Side-chain substitutions in a nanobody modelled against a YkuD domain-containing protein

A tyrosine in a short loop between two strands marked the site examined on the target, a YkuD domain-containing protein. Parts of those strands and of nearby helices also belonged to the site.

Target sequence: MNKELFNKASKADFSKILINKGYAYFTKGKYNLNIIGIRNSGNNVTNKFDDVIVLEYIDMYGIKSRNIFAATTDPGITSMTKPVSYKGCAILVPGQYRSAWKLGYHKGKYEAIVQYKPVKVYRDNNKDAVYDFNPKTIEEGTFGINIHKAGKHSTQVDNWSAGCQVLANKEDFDTLMKLAHRQISQGYGKLFTYTLINEEDL

Starting nanobody, numbered sequentially along its 117 residues: QLQLVESGGGLVQAGGSLRLSCTASGSNYDMGWFRQGPGKEREFVAYISWSDGTTYYADSVKGRFTISRDNAKNTLYLQMNSLKSEDTAVYYCAARILVNGNNKFVWGKGTRVTVSS

Co-folded model of the target and the binder:
């Protein structure tokens, strides 16, 4: 767990941060979710859940509420060193992906927030334990980049993420899925916007 | 554990004022006030965000109640003006904490406010 990043995220004003970057920040109604991934500043593969996913929305009382979940926004060491694609590992490019995810099934096994529209990725083809964020490698497409959970006893990313946004804890993931269903039941749509920013943006 | 201690409740005539206080054993929490009237469910009254000081009020108290906080003293206040008989309730201080990334409320024991006609 990255305690420094958690502390920064707990104090951040995400409406200002997103608006200053030219992104939408959703304020209308209850449970209209802002799902914000924050990538830590390191370029080395730590094989740990050193990032966060922030979930921010207006709750049943009309009050802004924030959850902060331990996560990874980057591939694990196995995926980085032995990628399934000859183009290298897909690493989600920071940006706002409006309505690009939906409810679906991760690998057909459990309900998750699965990629619905094309997204941009870097392709890291150096096959080492160092992330390569080269803008010239950016590719847009559908890569199966899902928001899902790690295995039951995993404290390490390993191959749980081949580019996916992965929550470290099952309880946190269950909370995310509950709130995703509540967005739908409150009438704010069956599609989810995911915004990925860097720690430096906090 | 975070502990919340309310004070300032009492008997007051309609139209009068009271100020409730809540001392917290720690800091850096979103905090608020809830109340439970006779035979009613606990309901939201007012809330203040730690990060930017934004305040929120139930419609029934807007313009009459003011929430504020003294961060140096870890003390939350509720200034209640123009009190009505409908404001009679036990008032609870609340703090929002994160437990394993999930929001939960910690509650005080409450302080009774009785508004007489």
């Amino acid at each position: 767990m990255n305690k420094e990043l958690f502390n920064k995220a707990s104090k951040a004003d995400f409406s200002k941060i997103l608006i200053n970057k030219g992104y939408a920040y959703f304020t209308k109604g209850k449970y209209n979710l802002n799902i914000i991934g924050i990538r830590n500043s390191g370029n080395n593969v730590t094989n740990k859940f050193d990032d966060v996913i922030v979930l921010e929305y207006i709750d049943m009382y009309g009050i802004k509420s924030r959850n902060i979940f331990a996560a990874t926004t980057d591939p694990g060491i196995t995926s980085m060193t032995k990628p399934v694609s000859y183009k290298g590992c897909a690493i989600l490019v920071p940006g706002q992906y409006r309505s690009a995810w939906k409810l679906g099934y991760h690998k057909g096994k459990y309900e998750a927030i699965v990629q619905y529209k094309p997204v941009k990725v870097y392709r890291d083809n150096n096959k080492d334990a160092v992330y390569d964020f080269n803008p010239k490698t950016i590719e847009e497409g559908t890569f199966g980049i899902n928001i899902h959970k790690a295995g039951k006893h995993s404290t390490q990313v390993d191959n749980w993420s081949a580019g996916c946004q992965v929550l470290a804890n099952k309880e946190d993931f269950d909370t995310l899925m509950k709130l995703a269903h509540r967005q739908i039941s409150q009438g704010y749509g069956k599609l989810f916007t995911y915004t990925l920013i860097n720690e430096e943006d906090l | 554990q975070l502990q919340l201690v309310e004070s300032g409740g009492g008997l007051v005539q309609a139209g009068g004022s009271l100020r409730l206080s809540c001392t917290a054993s720690g800091s850096n929490y979103d905090m608020g006030w809830f109340r439970q009237g006779p035979g009613k469910e606990r309901e939201f009254v007012a809330y203040i965000s730690w990060s930017d000081g934004t305040t929120y009020y139930a419609d029934s108290v807007k313009g009459r109640f003011t929430i504020s906080r003294d961060n140096a003293k870890n003390t939350l206040y509720l200034q209640m003006n123009s009190l009505k008989s409908e404001d009679t309730a036990v008032y609870y201080c609340a703090a929002r904490i994160l437990v394993n990334g999930n929001n939960k409320f910690v509650w005080g024991k409450g302080t009774r406010v009785t508004v007489s006609s």

All structures and binding changes described here were computational predictions, not experimental observations. Each variant carried substitutions in the binder and was compared with the current lead, the best design up to that point.

Variant 1 combined N103Q and F105Y in CDR3, the binder's third antigen-binding loop. Neither original residue had assignable contacts, because the starting design could not be placed reliably. The pair was predicted to boost binding greatly and became the current lead. Gln103 hydrogen-bonded to the backbone of target Arg66, while Tyr105 bonded to target Asp59 and rested against the target's loop tyrosine, Tyr61. A longer amide and an added hydroxyl may both have helped anchor CDR3.

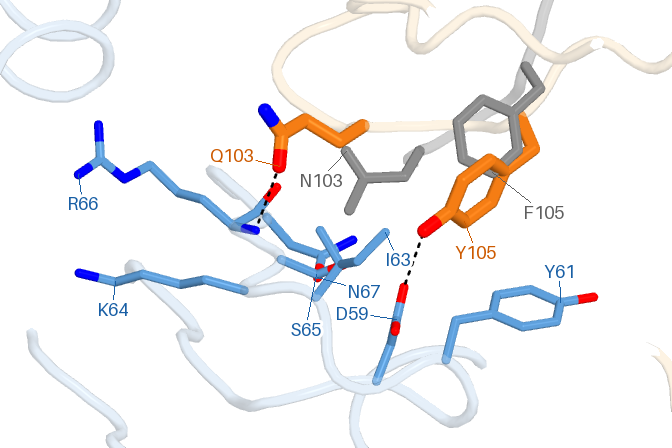
N103Q and F105Y are shown with old side chains in gray, new ones in orange, and target residues, including Asp59, Tyr61 and Arg66, in blue. Only one of the repeated predictions is pictured each time, with dashes for its possible hydrogen bonds; the text follows the consensus of the predictions, so the two can differ.

Variant 2 introduced S49R in CDR2 and I97V in CDR3, where neither residue touched the target consistently. It scored above the current lead, and both substitutions were kept. Arg49 and Val97 also lacked steady contacts, leaving the gain unexplained.

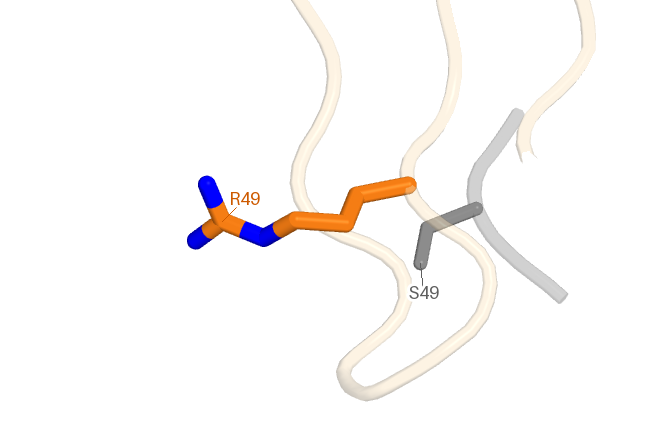
S49R is shown with no target residue near enough to draw.

Variant 3 paired R96K with G101V. Arg96 had hydrogen-bonded to target Ser65 and the backbone of target Lys64, and Gly101 had bonded backbone to backbone with target Ile68. The variant was predicted to impair binding severely and was dropped. It had no reliable pose, so neither substitution could be singled out.

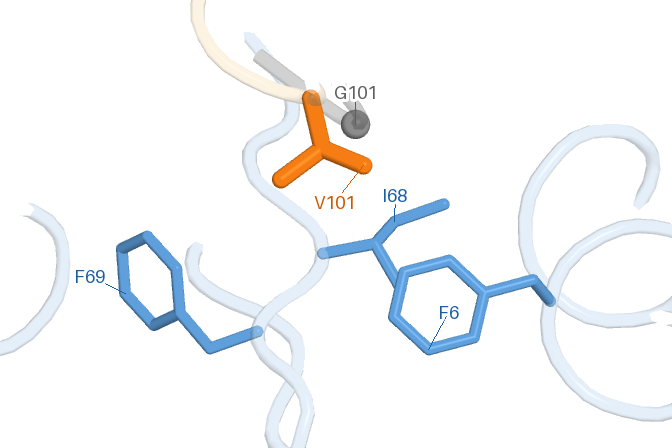
G101V is shown beside target Phe6, Ile68 and Phe69.

Variant 4 carried only K104L, at a CDR3 lysine without lasting target contacts. It scored below the current lead, and Lys104 stayed. Leu104 found no partner either, but neighboring Gln103 stopped packing against target Arg66, suggesting an indirect effect on loop shape.

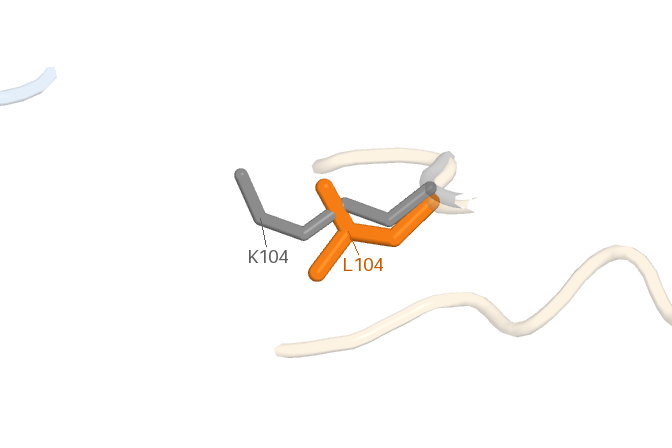
K104L is shown with no target residue within drawing distance.

In variant 5, W50S replaced a CDR2 tryptophan with no stable target contact, and Y105F replaced the tyrosine that engaged target Asp59 and Tyr61. The variant scored far below the current lead. Ser50 made no steady contact, while Phe105 lost the Asp59 bond and only grazed Tyr61. Other contacts shifted, with binder Arg96 forming a salt bridge to Asp59. The missing hydroxyl was a plausible cause, although W50S may have contributed.

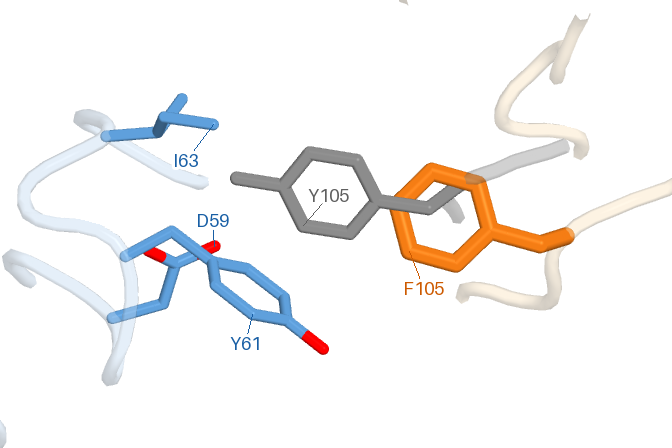
Y105F is shown with target Asp59, Tyr61 and Ile63.

Variant 6 restored two starting residues through V97I and Q103N. Val97 had no regular partner, whereas Gln103 lay against target Arg66 and bonded to its backbone. The reversions were predicted to diminish binding sharply and were discarded. No dependable pose emerged, perhaps partly because the shorter asparagine could not reach the target strand as glutamine had.

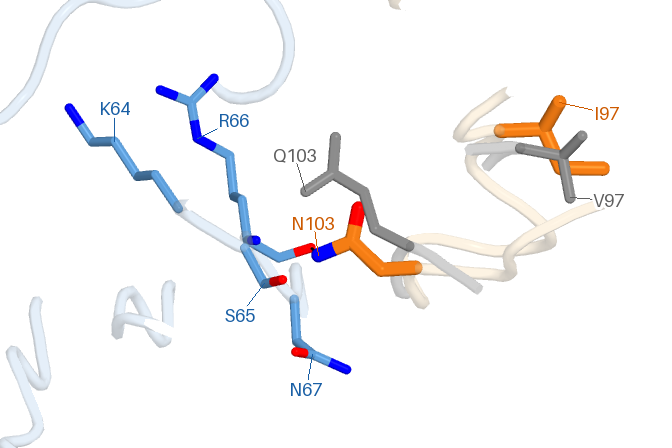
Q103N and V97I are shown with target Lys64 through Asn67.

Variant 7 contained Y47V and N100W. Tyr47, bordering CDR2, had packed against target Ile63, and Asn100 had brushed target Phe6 and Ile68. This combination scored far below the current lead and could not be positioned with confidence. Reduced cover over Ile63 or crowding by the tryptophan could have been responsible.

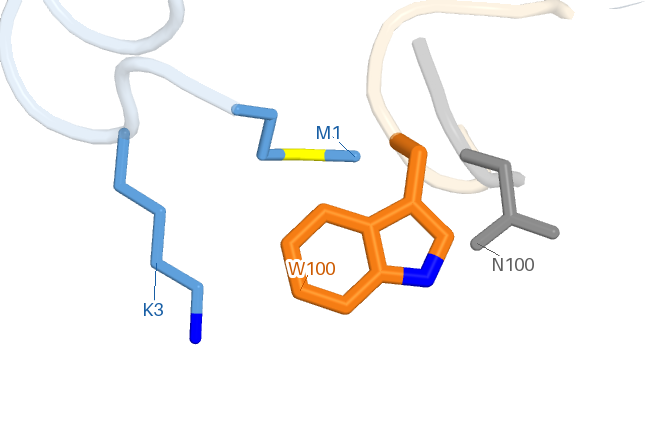
N100W is shown near target Met1 and Lys3.

Variant 8 brought together L98K and G101Q. Leu98 had rested on target Phe6, and Gly101 had made the backbone bond to target Ile68. The substitutions were predicted to impair binding greatly and were not retained. The pose was uncertain, but flexible polar side chains may have suited this hydrophobic patch poorly.

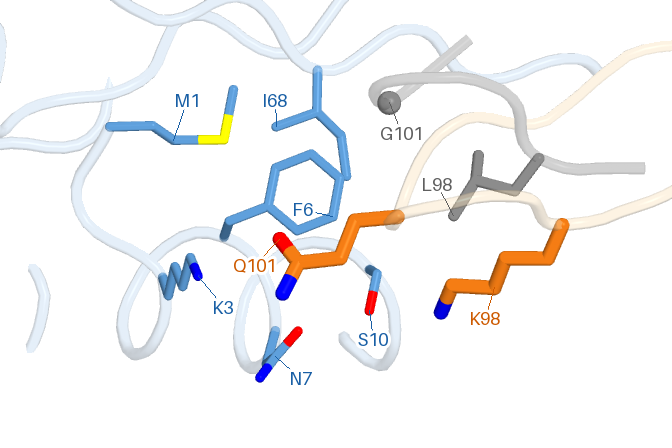
G101Q and L98K are overlaid on the earlier design's pose, near target Phe6, Asn7, Ser10 and Ile68.

Variant 9 exchanged two tyrosines through Y47N and Y105F. The first had contacted target Ile63, and the second target Asp59 and Tyr61. It scored far below the current lead, with no credible binding geometry. Losing aromatic packing together with a hydrogen bond offered a possible explanation.

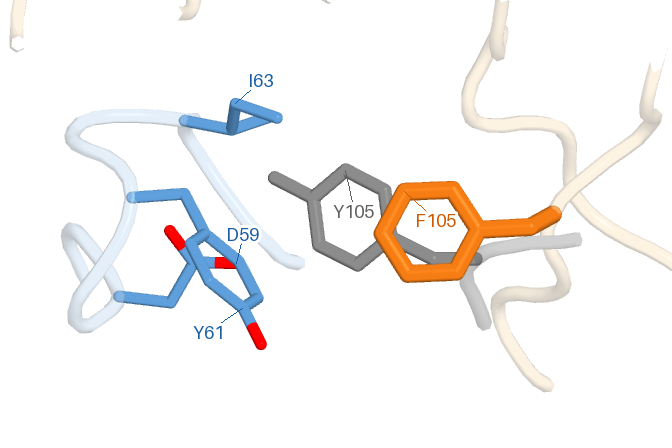
Y105F is shown alongside target Asp59, Tyr61 and Ile63.

Variant 10 altered adjacent residues with G101N and N102Y. Gly101 had bonded to the backbone of target Ile68, while Asn102 had packed against and bonded to target Asn67. The pair was predicted to diminish binding and was set aside. Asn101 kept the backbone bond and reached target Phe6, and Tyr102 contacted target Asn67, Phe69, Asp172 and Thr175, hydrogen-bonding to Asp172. These broader contacts did not explain the decline.

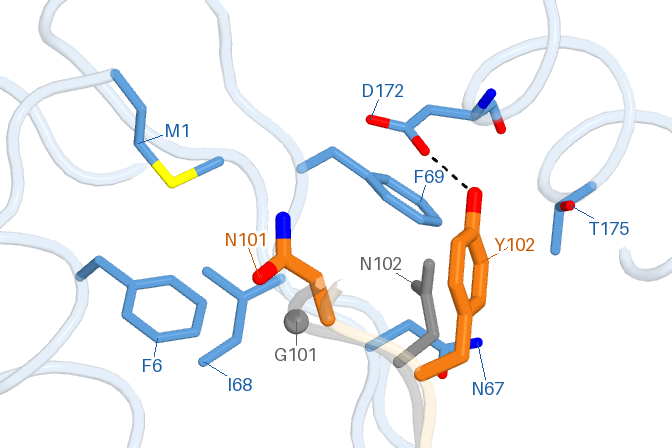
N102Y and G101N are shown with target Phe6, Asn67, Ile68, Phe69, Asp172 and Thr175.

Variant 11 combined Q103N and Y105F, at the residues that held target Arg66, Asp59 and Tyr61. It scored far below the current lead and yielded no trustworthy pose. This mirrored variant 1, supporting the inference that the glutamine and tyrosine served, as a pair, to anchor the loop.

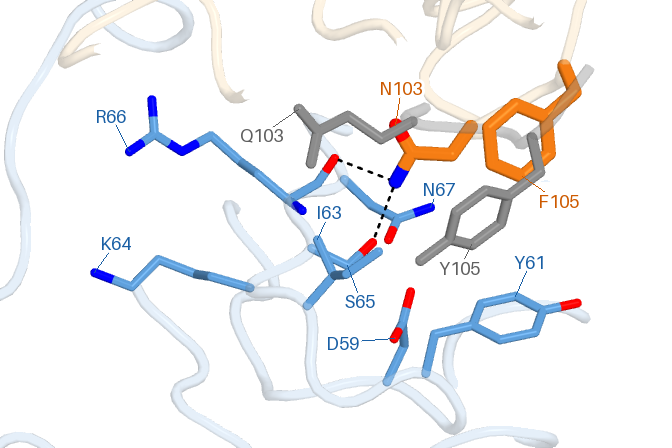
Q103N and Y105F are shown with target Asp59, Tyr61 and Ile63 through Asn67.

Variant 12 carried R96L and L98F. Arg96 had bonded to target Lys64 and Ser65, and Leu98 had contacted target Phe6. It scored about level with the current lead, which was retained. Leu96 skimmed target Ile63, and Phe98 lay against target Arg66. Binder Gln103 gained a bond to the Lys64 backbone but lost its Arg66 packing, and binder Asn102 lost its bond to target Asn67. Gains and losses may have cancelled.

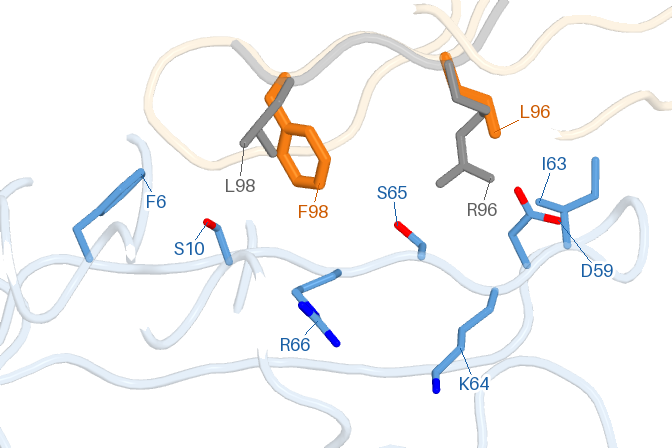
R96L and L98F are shown with target Phe6 and Ile63 through Arg66.

Variant 13 introduced L98M and G101W, replacing the leucine on target Phe6 and the glycine bonded to target Ile68. It was predicted to improve binding and became the current lead. Met98 had no persistent contact, but Trp101 preserved the backbone bond and spread across target Phe6, Asn7, Ser10 and Ile68. Its broad ring probably helped by spanning helix and strand, although its effect was not isolated.

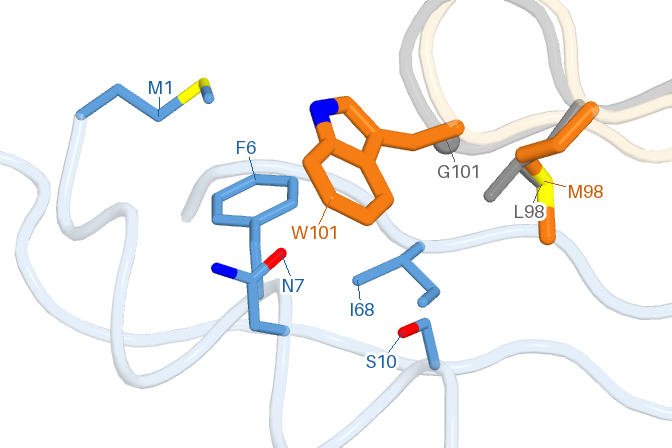
G101W and L98M are shown with target Phe6, Asn7, Ser10 and Ile68.

Variant 14 made the single substitution R96I, at the arginine bonded to target Ser65 and the backbone of target Lys64. It scored above the current lead and replaced it. Ile96 only brushed target Ile63, but binder Gln103 gained hydrogen bonds to the Lys64 backbone and target Asn67 while giving up its packing against target Arg66. Binder Asn102 switched its bond from Asn67 to target Asp172. As in variant 12, a nonpolar replacement may have freed the Lys64 backbone for Gln103.

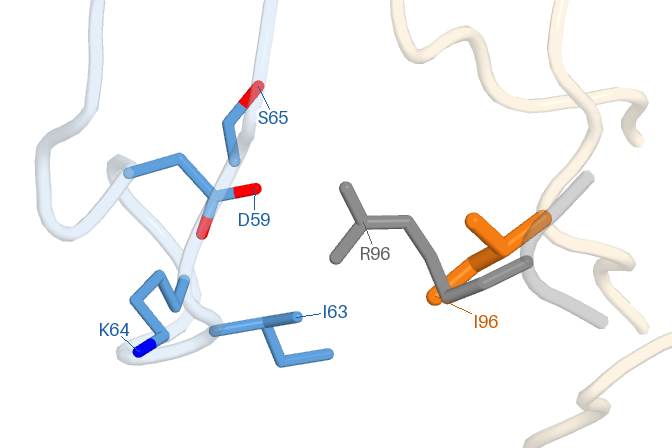
R96I is shown with target Asp59, Ile63, Lys64 and Ser65.

Variant 15 added two tyrosines, M98Y and Q103Y. Met98 had lightly touched target Arg66, and Gln103 had engaged the target strand from Lys64 to Asn67. The variant was predicted to diminish binding greatly and was dropped. Tyr98 remained marginal, while Tyr103 bonded to target Asp59 but lost the bonds to the Lys64 and Arg66 backbones. The ring probably could not replace an amide able both to donate and to accept hydrogen bonds along the strand.

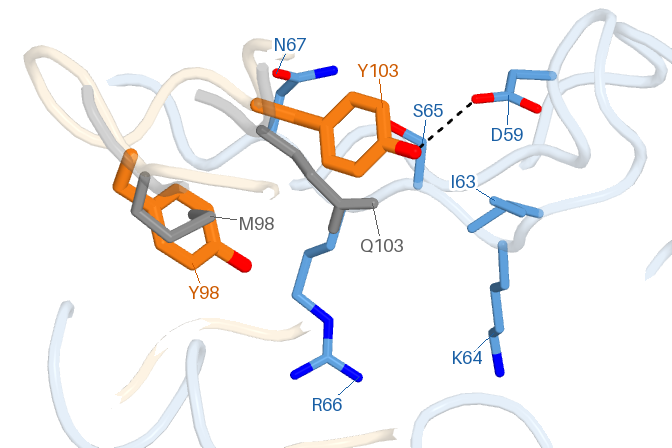
Q103Y and M98Y are shown with target Asp59 and Ile63 through Asn67.

Variant 16 paired W101L with Y105F. Trp101 had covered the patch around target Phe6 and Ile68, and Tyr105 had contacted target Asp59, Tyr61 and Ile63. It scored far below the current lead and could not be placed reliably. A smaller packing surface and the missing hydroxyl may both have mattered.

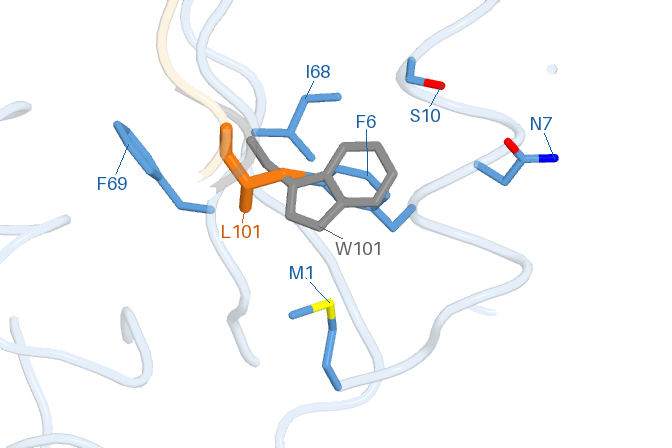
W101L is shown with target Phe6, Asn7, Ser10 and Ile68.

The best design overall was variant 14, which scored far above the start and had a confidently predicted interface. It carried S49R, R96I, I97V, L98M, G101W, N103Q and F105Y.

Final sequence: QLQLVESGGGLVQAGGSLRLSCTASGSNYDMGWFRQGPGKEREFVAYIRWSDGTTYYADSVKGRFTISRDNAKNTLYLQMNSLKSEDTAVYYCAAIVMVNWNQKYVWGKGTRVTVSS

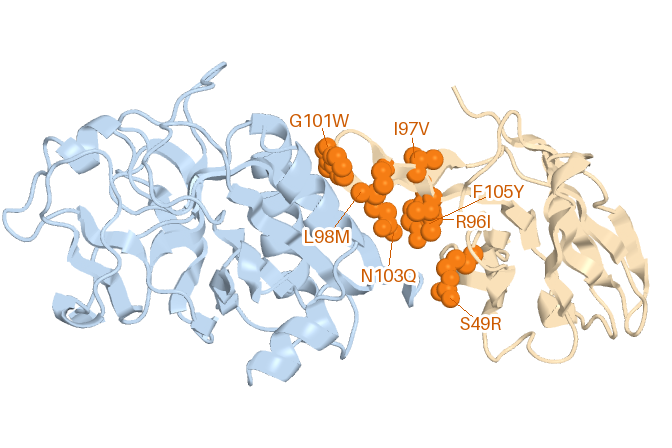
The final complex is shown with the target in pale blue, the binder in pale orange, and side chains differing from the start as orange spheres.

The predictions favored a binder that hydrogen-bonded along the target strand from Lys64 to Ile68, with aromatic packing at both ends. In CDR3, this meant tryptophan at 101 against target Phe6 and Ile68, a small amide at 102 near target Asn67 and Asp172, glutamine at 103 to reach the strand backbone, and tyrosine at 105 to bond to target Asp59. Binder Phe34, Arg42, Phe44, Tyr47 and Trp107 formed a largely aromatic surface against target Tyr61 and Ile63. At binder position 96, isoleucine was preferred to arginine despite making less direct contact.

The predictions disfavored variants that shortened Gln103 or made it aromatic, removed the Tyr105 hydroxyl or the Tyr47 ring, or placed valine, glutamine, asparagine or leucine at 101, although all of this evidence came from paired substitutions. Leucine at 104 was disfavored on its own, so even a residue without steady target contacts could affect predicted binding.